# Design review: a nanobody against a Bacteroidota erythromycin esterase family protein

The starting design was a nanobody (VHH) modelled against an erythromycin esterase family protein from Bacteroidota, possibly a single domain of it. All structures and outcomes here were computed rather than measured, so experiments could show different effects on binding.

Target sequence: MFENAKWIVENKSKNGKAFIWAHNEHINNKGFGNYSNRNIYNFGRHMKEYFKNDYYSVGFDFGTGTQAGYFSNTNEKPSWKKVELNKPFAKTYAETLIDTKDEIYFIDIYKALNGSSSNFFKKKTEQIVAGGGGFNPKNNHLYQKKFSEMYDGLIFVKNITLPTNNLISK

Starting nanobody: QLQLVESGGGLVQAGGSLRLSCTASGSTNGAGWFRQGPGKEREFVAYISYSGSITYYADSVKGRFTISRDNAKNTLYLQMNSLKSEDTAVYYCAASRYPFTELDVWGKGTRVTVSS

Backbone model:
Amino acid sequence: MFENAKWIVENKSKNGKAFIWAHNEHINNKGFGNYSNRNIYNFGRHMKEYFKNDYYSVGFDFGTGTQAGYFSNTNEKPSWKKVELNKPFAKTYAETLIDTKDEIYFIDIYKALNGSSSNFFKKKTEQIVAGGGGFNPKNNHLYQKKFSEMYDGLIFVKNITLPTNNLISK
Amino acid sequence: QLQLVESGGGLVQAGGSLRLSCTASGSTNGAGWFRQGPGKEREFVAYISYSGSITYYADSVKGRFTISRDNAKNTLYLQMNSLKSEDTAVYYCAASRYPFTELDVWGKGTRVTVSS
Repeated sequence: MFENAKWIVENKSKNGKAFIWAHNEHINNKGFGNYSNRNIYNFGRHMKEYFKNDYYSVGFDFGTGTQAGYFSNTNEKPSWKKVELNKPFAKTYAETLIDTKDEIYFIDIYKALNGSSSNFFKKKTEQIVAGGGGFNPKNNHLYQKKFSEMYDGLIFVKNITLPTNNLISK
Repeated sequence: QLQLVESGGGLVQAGGSLRLSCTASGSTNGAGWFRQGPGKEREFVAYISYSGSITYYADSVKGRFTISRDNAKNTLYLQMNSLKSEDTAVYYCAASRYPFTELDVWGKGTRVTVSS
């Protein structure tokens, strides 16, 4: 993934600019899973080390809303179902980030590190990481993160809705 | 052009109570109170998040002062109890237009004088 993106940026992109859309786990500056100084390299860490300040990662997080989840351990055939999250999980970044008047907002984390929010973004706190099975609340989706080292910017959506490609059974 | 207007300042005897108000011309995110005593630098007093669920206080006022807000009225409050002569200052309201940024809009202040 990194080598292909590097080649495209250096040989095909107009003015050396590209937009890359991928999951938080792939695009962040540090690595997969729980925060560690020894994280296995993801795409975003390779990009950040090679391009430096020319790579700007934007993480995504949300507060509440509706998401799809895959359920396989029922008396019925496995299916995708609608899952409602009515409040953020305790001890997550989202539990604090939802506390705004704004329904959708962006934070430049680098700028925030120079202000009163610095300690909040430097703190190791949890974030939801949903995999290919979407969000099933019976699974542990909470992973320790350190936003100050993982993202250059953050988009927060107070209340999310399902994608238009409905995967919903009843 | 967000504007903040403080009110409720005045003269009060030591041990007394006073409630300050700050009315905003529009909706705000985080908000707080600051004060400047005679010959002193401006200092932090209290902070409140948009929902009111997160508050911070300077050590000098913990247990005596309570910050609150009413978002339907765009109004921030500071309840000041057990007032001391050291609380004599001009009190300033401040608020943030943007989430999780510095407080970037300031009122002109209201004077509180605590007499012995």

Numbering runs sequentially along each chain and follows no antibody scheme.

The nanobody sat across two neighboring patches. On the target loop from D99 to D102, binder S49, S51, S53 and the Y50 backbone hydrogen-bonded to target D99, while binder S27, N29 and Y50 lay against target K101. Nearby, binder P99 and F100 rested on target T100 and Y105, with F100 also reaching target T96, L97 and I107. Binder E102 hydrogen-bonded to the backbone of target S116.

## 1. Positions 53 and 99

The first round combined S to V at position 53 with P to I at position 99, and came out behind the starting design in the prediction. Valine lacked the hydroxyl that had bonded to target D99. Isoleucine kept target T100 and Y105 but traded D102 for L97, while binder F100 shifted from target Y105 to F120. Either swap could have been responsible, and neither was kept.

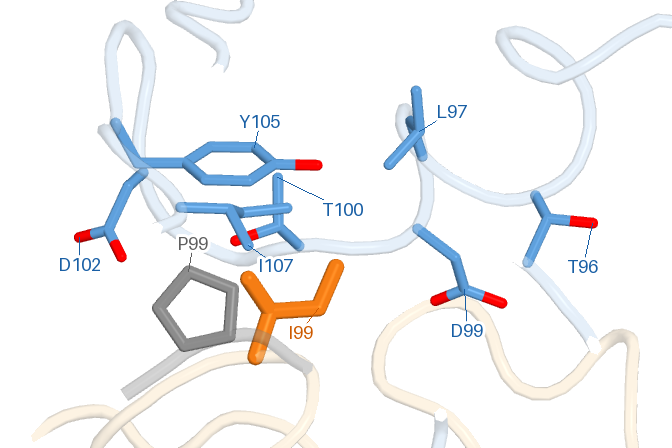
P to I at position 99, with the old side chain gray, the new one orange, and target residues including L97, T100 and Y105 blue. These views use one predicted model apiece and draw its polar contacts as dashes; the text goes by what most predictions agree on, which may be fewer bonds.

## 2. Position 50

Y to L at position 50 was computed to be strongly unfavorable. The tyrosine had lain along target D99, T100 and K101, and with leucine the nanobody could not be placed reliably. A broad, flat ring probably covered this loop better than a branched chain could.

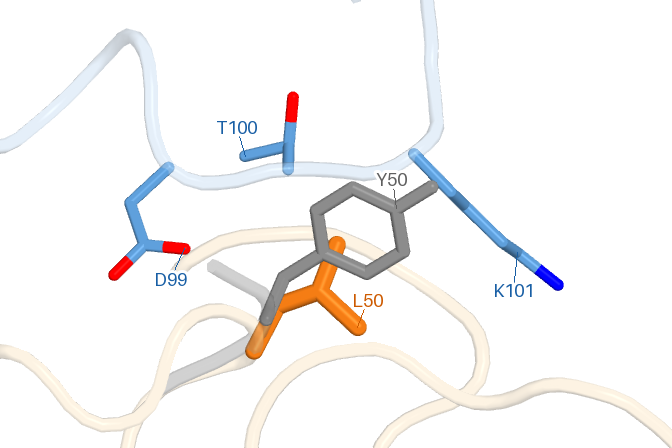
Y to L at position 50, beside target D99, T100 and K101.

## 3. Position 100

With F to T at position 100, the design fell far behind in the prediction. Phenylalanine had packed against a largely nonpolar patch including target L97, Y105 and I107. The variant had no dependable binding mode, plausibly because small, polar threonine left that patch uncovered.

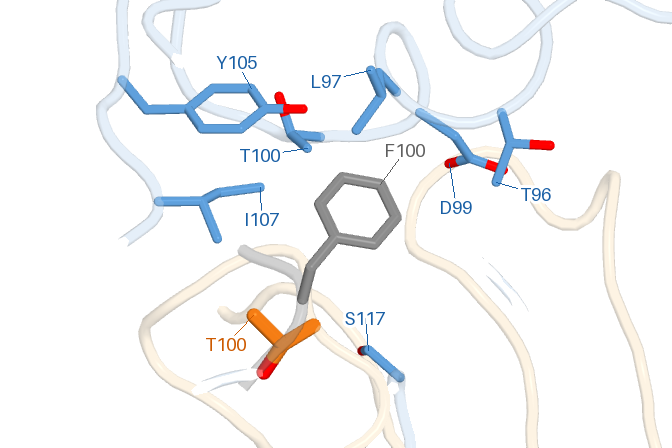
F to T at position 100, laid onto the earlier design's pose, near target L97, Y105 and I107.

## 4. Positions 49 and 102

Pairing S to N at position 49 with E to Y at position 102 was computed to be very unfavorable. The original residues had hydrogen-bonded to target D99 and the S116 backbone, respectively. Both replacements were bulkier and may have crowded those sites, but the modelled complex was too uncertain to tell.

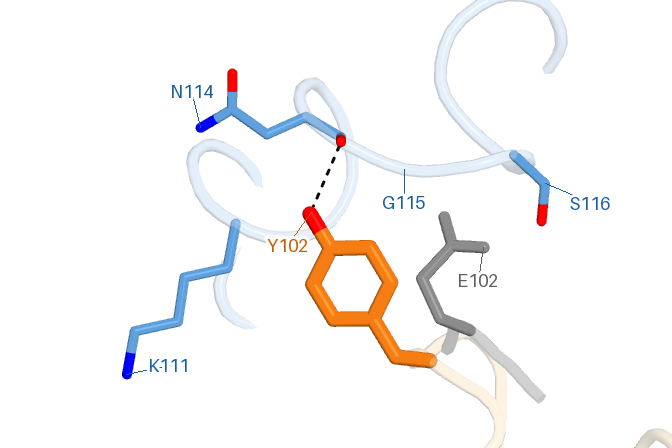
E to Y at position 102, near target K111, G115 and S116.

## 5. Positions 28 and 50

T to Q at position 28, together with Y to A at position 50, came out far behind in the prediction. Binder T28 had only grazed target K101, whereas Y50 had covered much of that loop. No trustworthy placement emerged. Given round 2, losing the ring was the likelier cause.

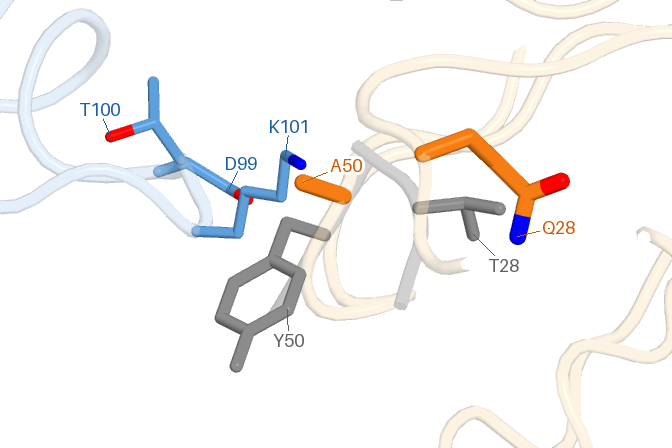
Y to A at position 50 and T to Q at position 28, with target D99, T100 and K101.

## 6. Position 51

S to E at position 51 left the prediction about level. Glutamate lost serine's side-chain hydrogen bond to target D99 but kept the backbone bond and rested against that residue. Binder S53 gained a backbone bond to D99, perhaps compensating, while Y50 stopped packing there. The starting design remained the current lead.

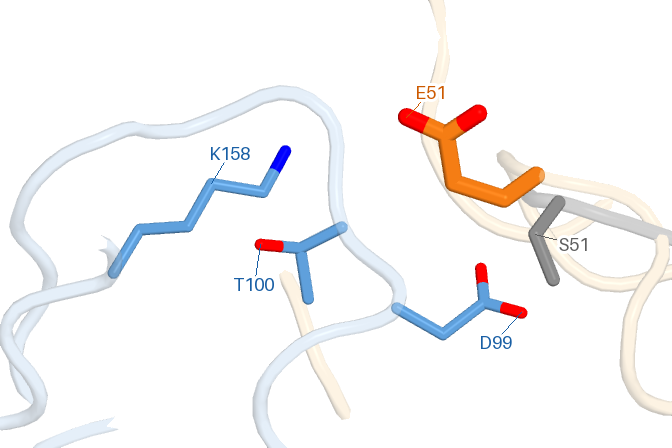
S to E at position 51, with target D99, T100 and K158.

## 7. Positions 28 and 102

T to Y at position 28, together with E to D at position 102, came out ahead in the prediction, and both swaps entered the current lead. Tyrosine merely brushed target K101, as threonine had. Aspartate kept the hydrogen bond to the target S116 backbone but no longer lay against G115. A shorter acid might hold that bond with less loss of flexibility, but the contacts did not explain the gain, and neither swap was tested alone.

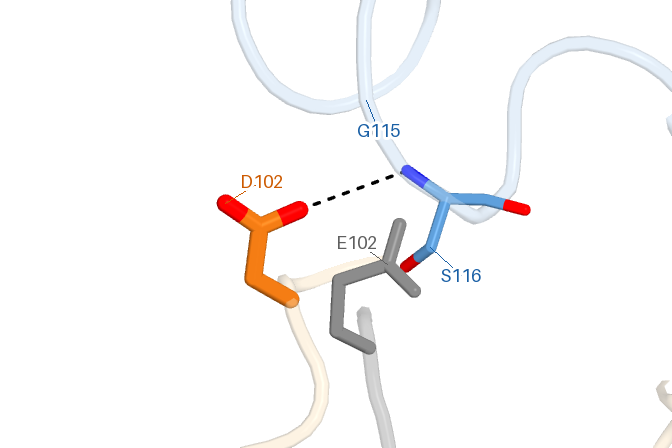
E to D at position 102, beside target G115 and S116.

## 8. Position 102

D to F at position 102 was computed to be highly unfavorable against the current lead. The bond to the target S116 backbone disappeared, and phenylalanine found no lasting contact in exchange. This stretch of backbone seemed to need a polar partner.

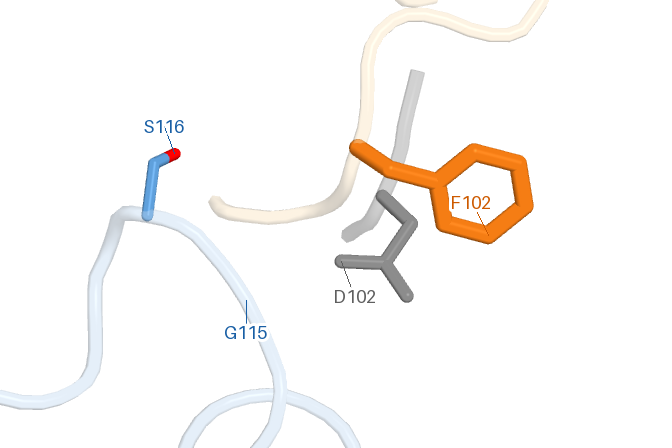
D to F at position 102, beside target G115 and S116.

## 9. Positions 47 and 50

A variant carrying Y to F at position 47 and Y to E at position 50 finished far behind in the prediction. Binder Y47 had touched target F120, and Y50 the D99 loop, but the variant's placement was unresolved. Removing the ring at 50 again looked the likelier problem, possibly compounded by putting an acid near target D99.

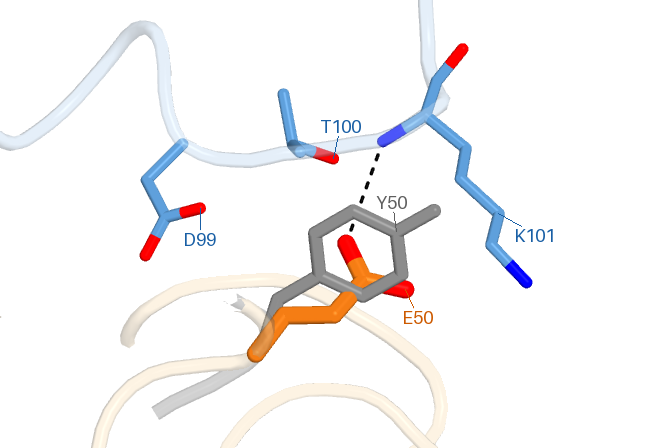
Y to E at position 50, with target D99, T100 and K101.

## 10. Position 56

Y to T at position 56 was computed to be roughly neutral and was not kept. Tyrosine had hydrogen-bonded to the target N119 backbone and leaned on N119 and F120, while threonine made no persistent contact. Those interactions apparently contributed little, however useful they looked in the structure.

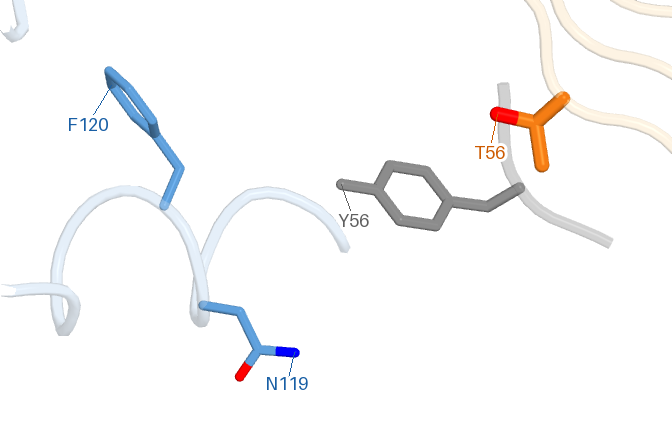
Y to T at position 56, near target N119 and F120.

## 11. Positions 51 and 99

The prediction put S to R at position 51, combined with P to Y at position 99, far behind the current lead. Serine had bonded to target D99, and proline had fitted against target T100, D102 and Y105. No convincing complex formed. Tyrosine may have been too large or removed proline's restraint on the loop, though arginine could also have interfered.

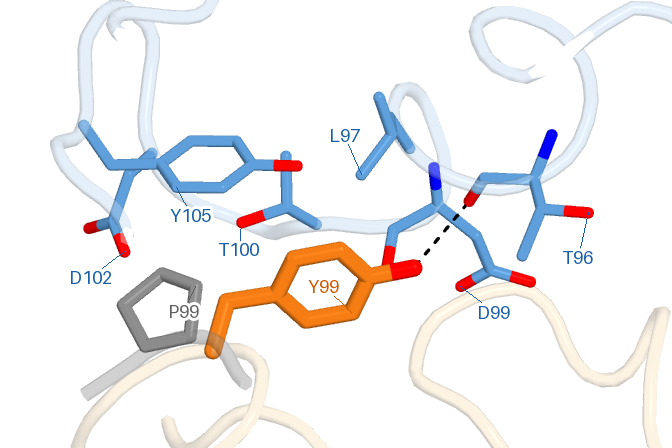
P to Y at position 99, among target T100, D102 and Y105.

## 12. Position 29

N to D at position 29 made little difference in the prediction and was set aside. Aspartate kept the bond to the target K101 backbone but lost the one to target D102, as expected between acids. New packing against target T100 and a backbone bond from binder R97 to target K101 may have offset that loss.

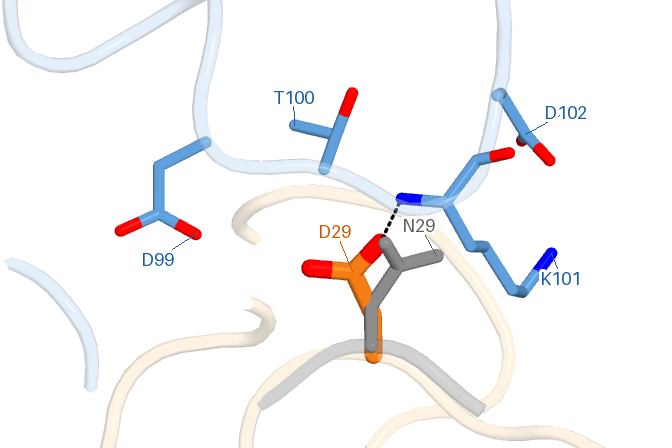
N to D at position 29, with target T100, K101 and D102.

## 13. Positions 47 and 49

Together, Y to T at position 47 and S to E at position 49 were computed to be unfavorable. Both positions lost their packing against target F120, and the hydrogen bond from position 49 to target D99 dwindled to a marginal touch. Replacing a hydroxyl donor with a like charge beside D99 was a plausible cause, though it was not isolated.

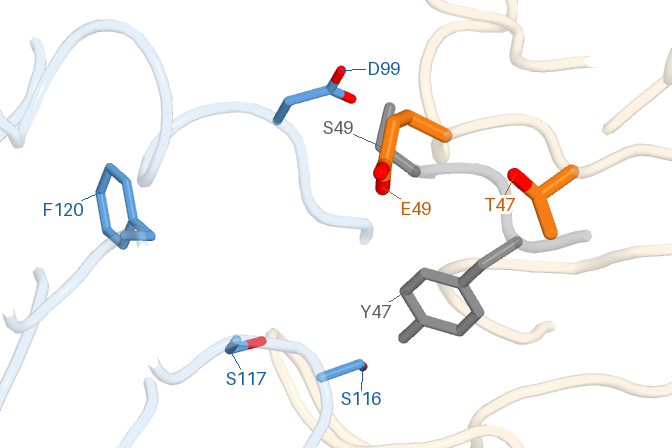
S to E at position 49 and Y to T at position 47, near target D99, S117 and F120.

## 14. Positions 47 and 101

Y to K at position 47 with T to L at position 101 came out about even in the prediction, so neither was adopted. Lysine gave up target F120 and only skimmed S116. Leucine reached target K111 and A112, where threonine had just brushed S116 and S117. Either both swaps were mild, or the new packing balanced a loss at 47.

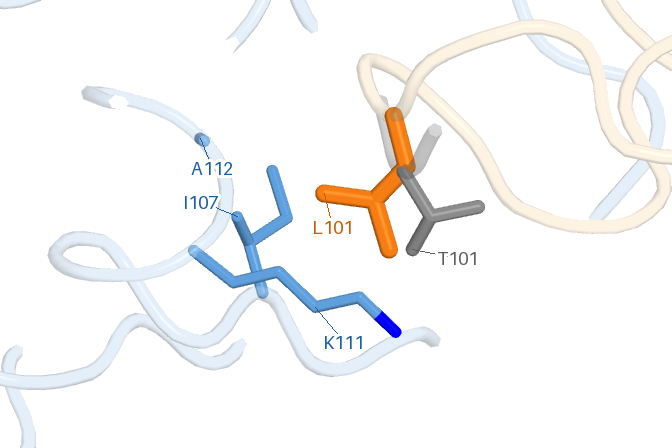
T to L at position 101, with target I107, K111 and A112.

## 15. Position 54

I to Y at position 54 was computed to be favorable and joined the current lead. Isoleucine had contacted only target F120. Tyrosine kept that contact, extended across N119 and hydrogen-bonded to its backbone. The gain could have come from the broader ring or from the new bond.

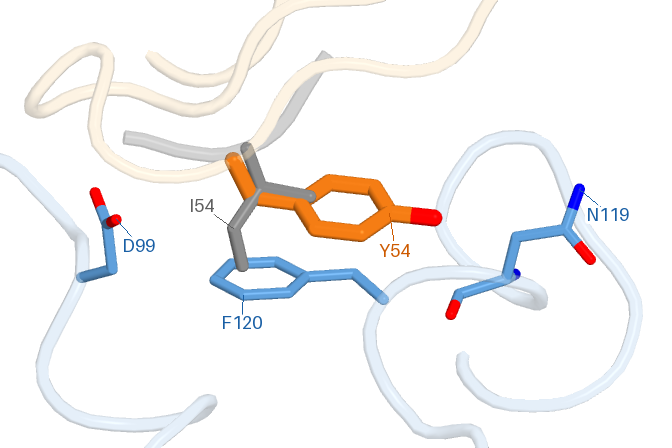
I to Y at position 54, near target N119 and F120.

## 16. Position 100

F to I at position 100 landed far behind in the prediction. In the current lead, phenylalanine had packed against target T96, L97, T100, Y105, S117, F120 and F121. Isoleucine retained only L97 and F121 from that packing, adding I107 and a backbone bond to S117. Binder Y54 also lost its hold on target N119. With round 3, this suggested that the site needed the ring's size and shape as well as its nonpolar character.

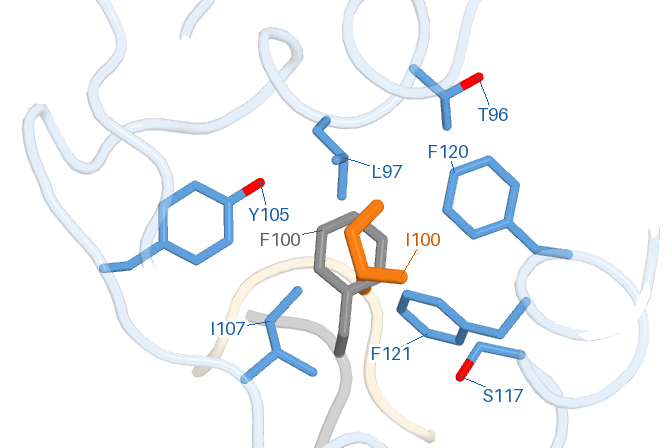
F to I at position 100, among target L97, Y105, I107, F120 and F121.

## 17. Position 54

Y to F at position 54 was essentially tied with the current lead in the prediction, and tyrosine stayed. Phenylalanine lost the hydrogen bond but still covered target N119 and F120. The gain in round 15 therefore probably came mostly from the ring.

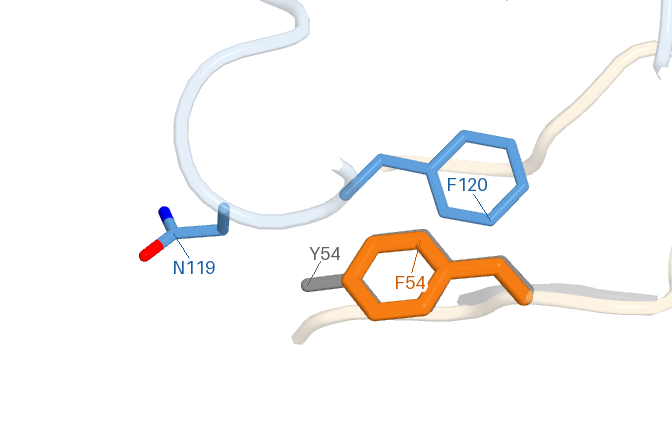
Y to F at position 54, beside target N119 and F120.

## The final design

The best design was the one from round 15, carrying T to Y at position 28, I to Y at position 54 and E to D at position 102. It came out far ahead of the start in the prediction, with moderate confidence in its modelled interface.

Final nanobody: QLQLVESGGGLVQAGGSLRLSCTASGSYNGAGWFRQGPGKEREFVAYISYSGSYTYYADSVKGRFTISRDNAKNTLYLQMNSLKSEDTAVYYCAASRYPFTDLDVWGKGTRVTVSS

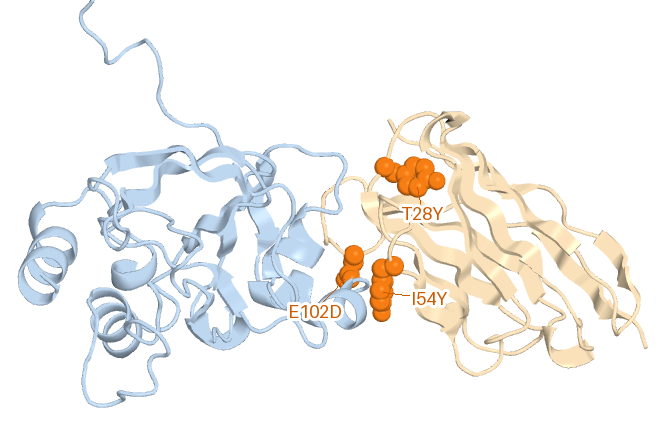
The whole final complex, with the target pale blue, the binder pale orange and the side chains that differ from the start as orange spheres.

## What this target wants from a binder

The predictions favored aromatic side chains at three binder positions: F100 in the patch around target L97, Y105 and F121, Y50 along the target loop from D99 to K101, and tyrosine or phenylalanine at 54 over target N119 and F120. They also favored an acid at binder 102 facing the target S116 backbone. Keeping binder S49 and S53 as small donors to target D99, and binder P99 against target Y105, looked prudent, although that evidence came only from paired swaps.

The clearest things to avoid, by these predictions, were non-aromatic replacements at binder 50 or 100 and a bulky ring at binder 102. Binder positions 29, 51 and 56 each tolerated a single swap despite losing a hydrogen bond, so the predictions favored preserving the key aromatic contacts over retaining every polar one.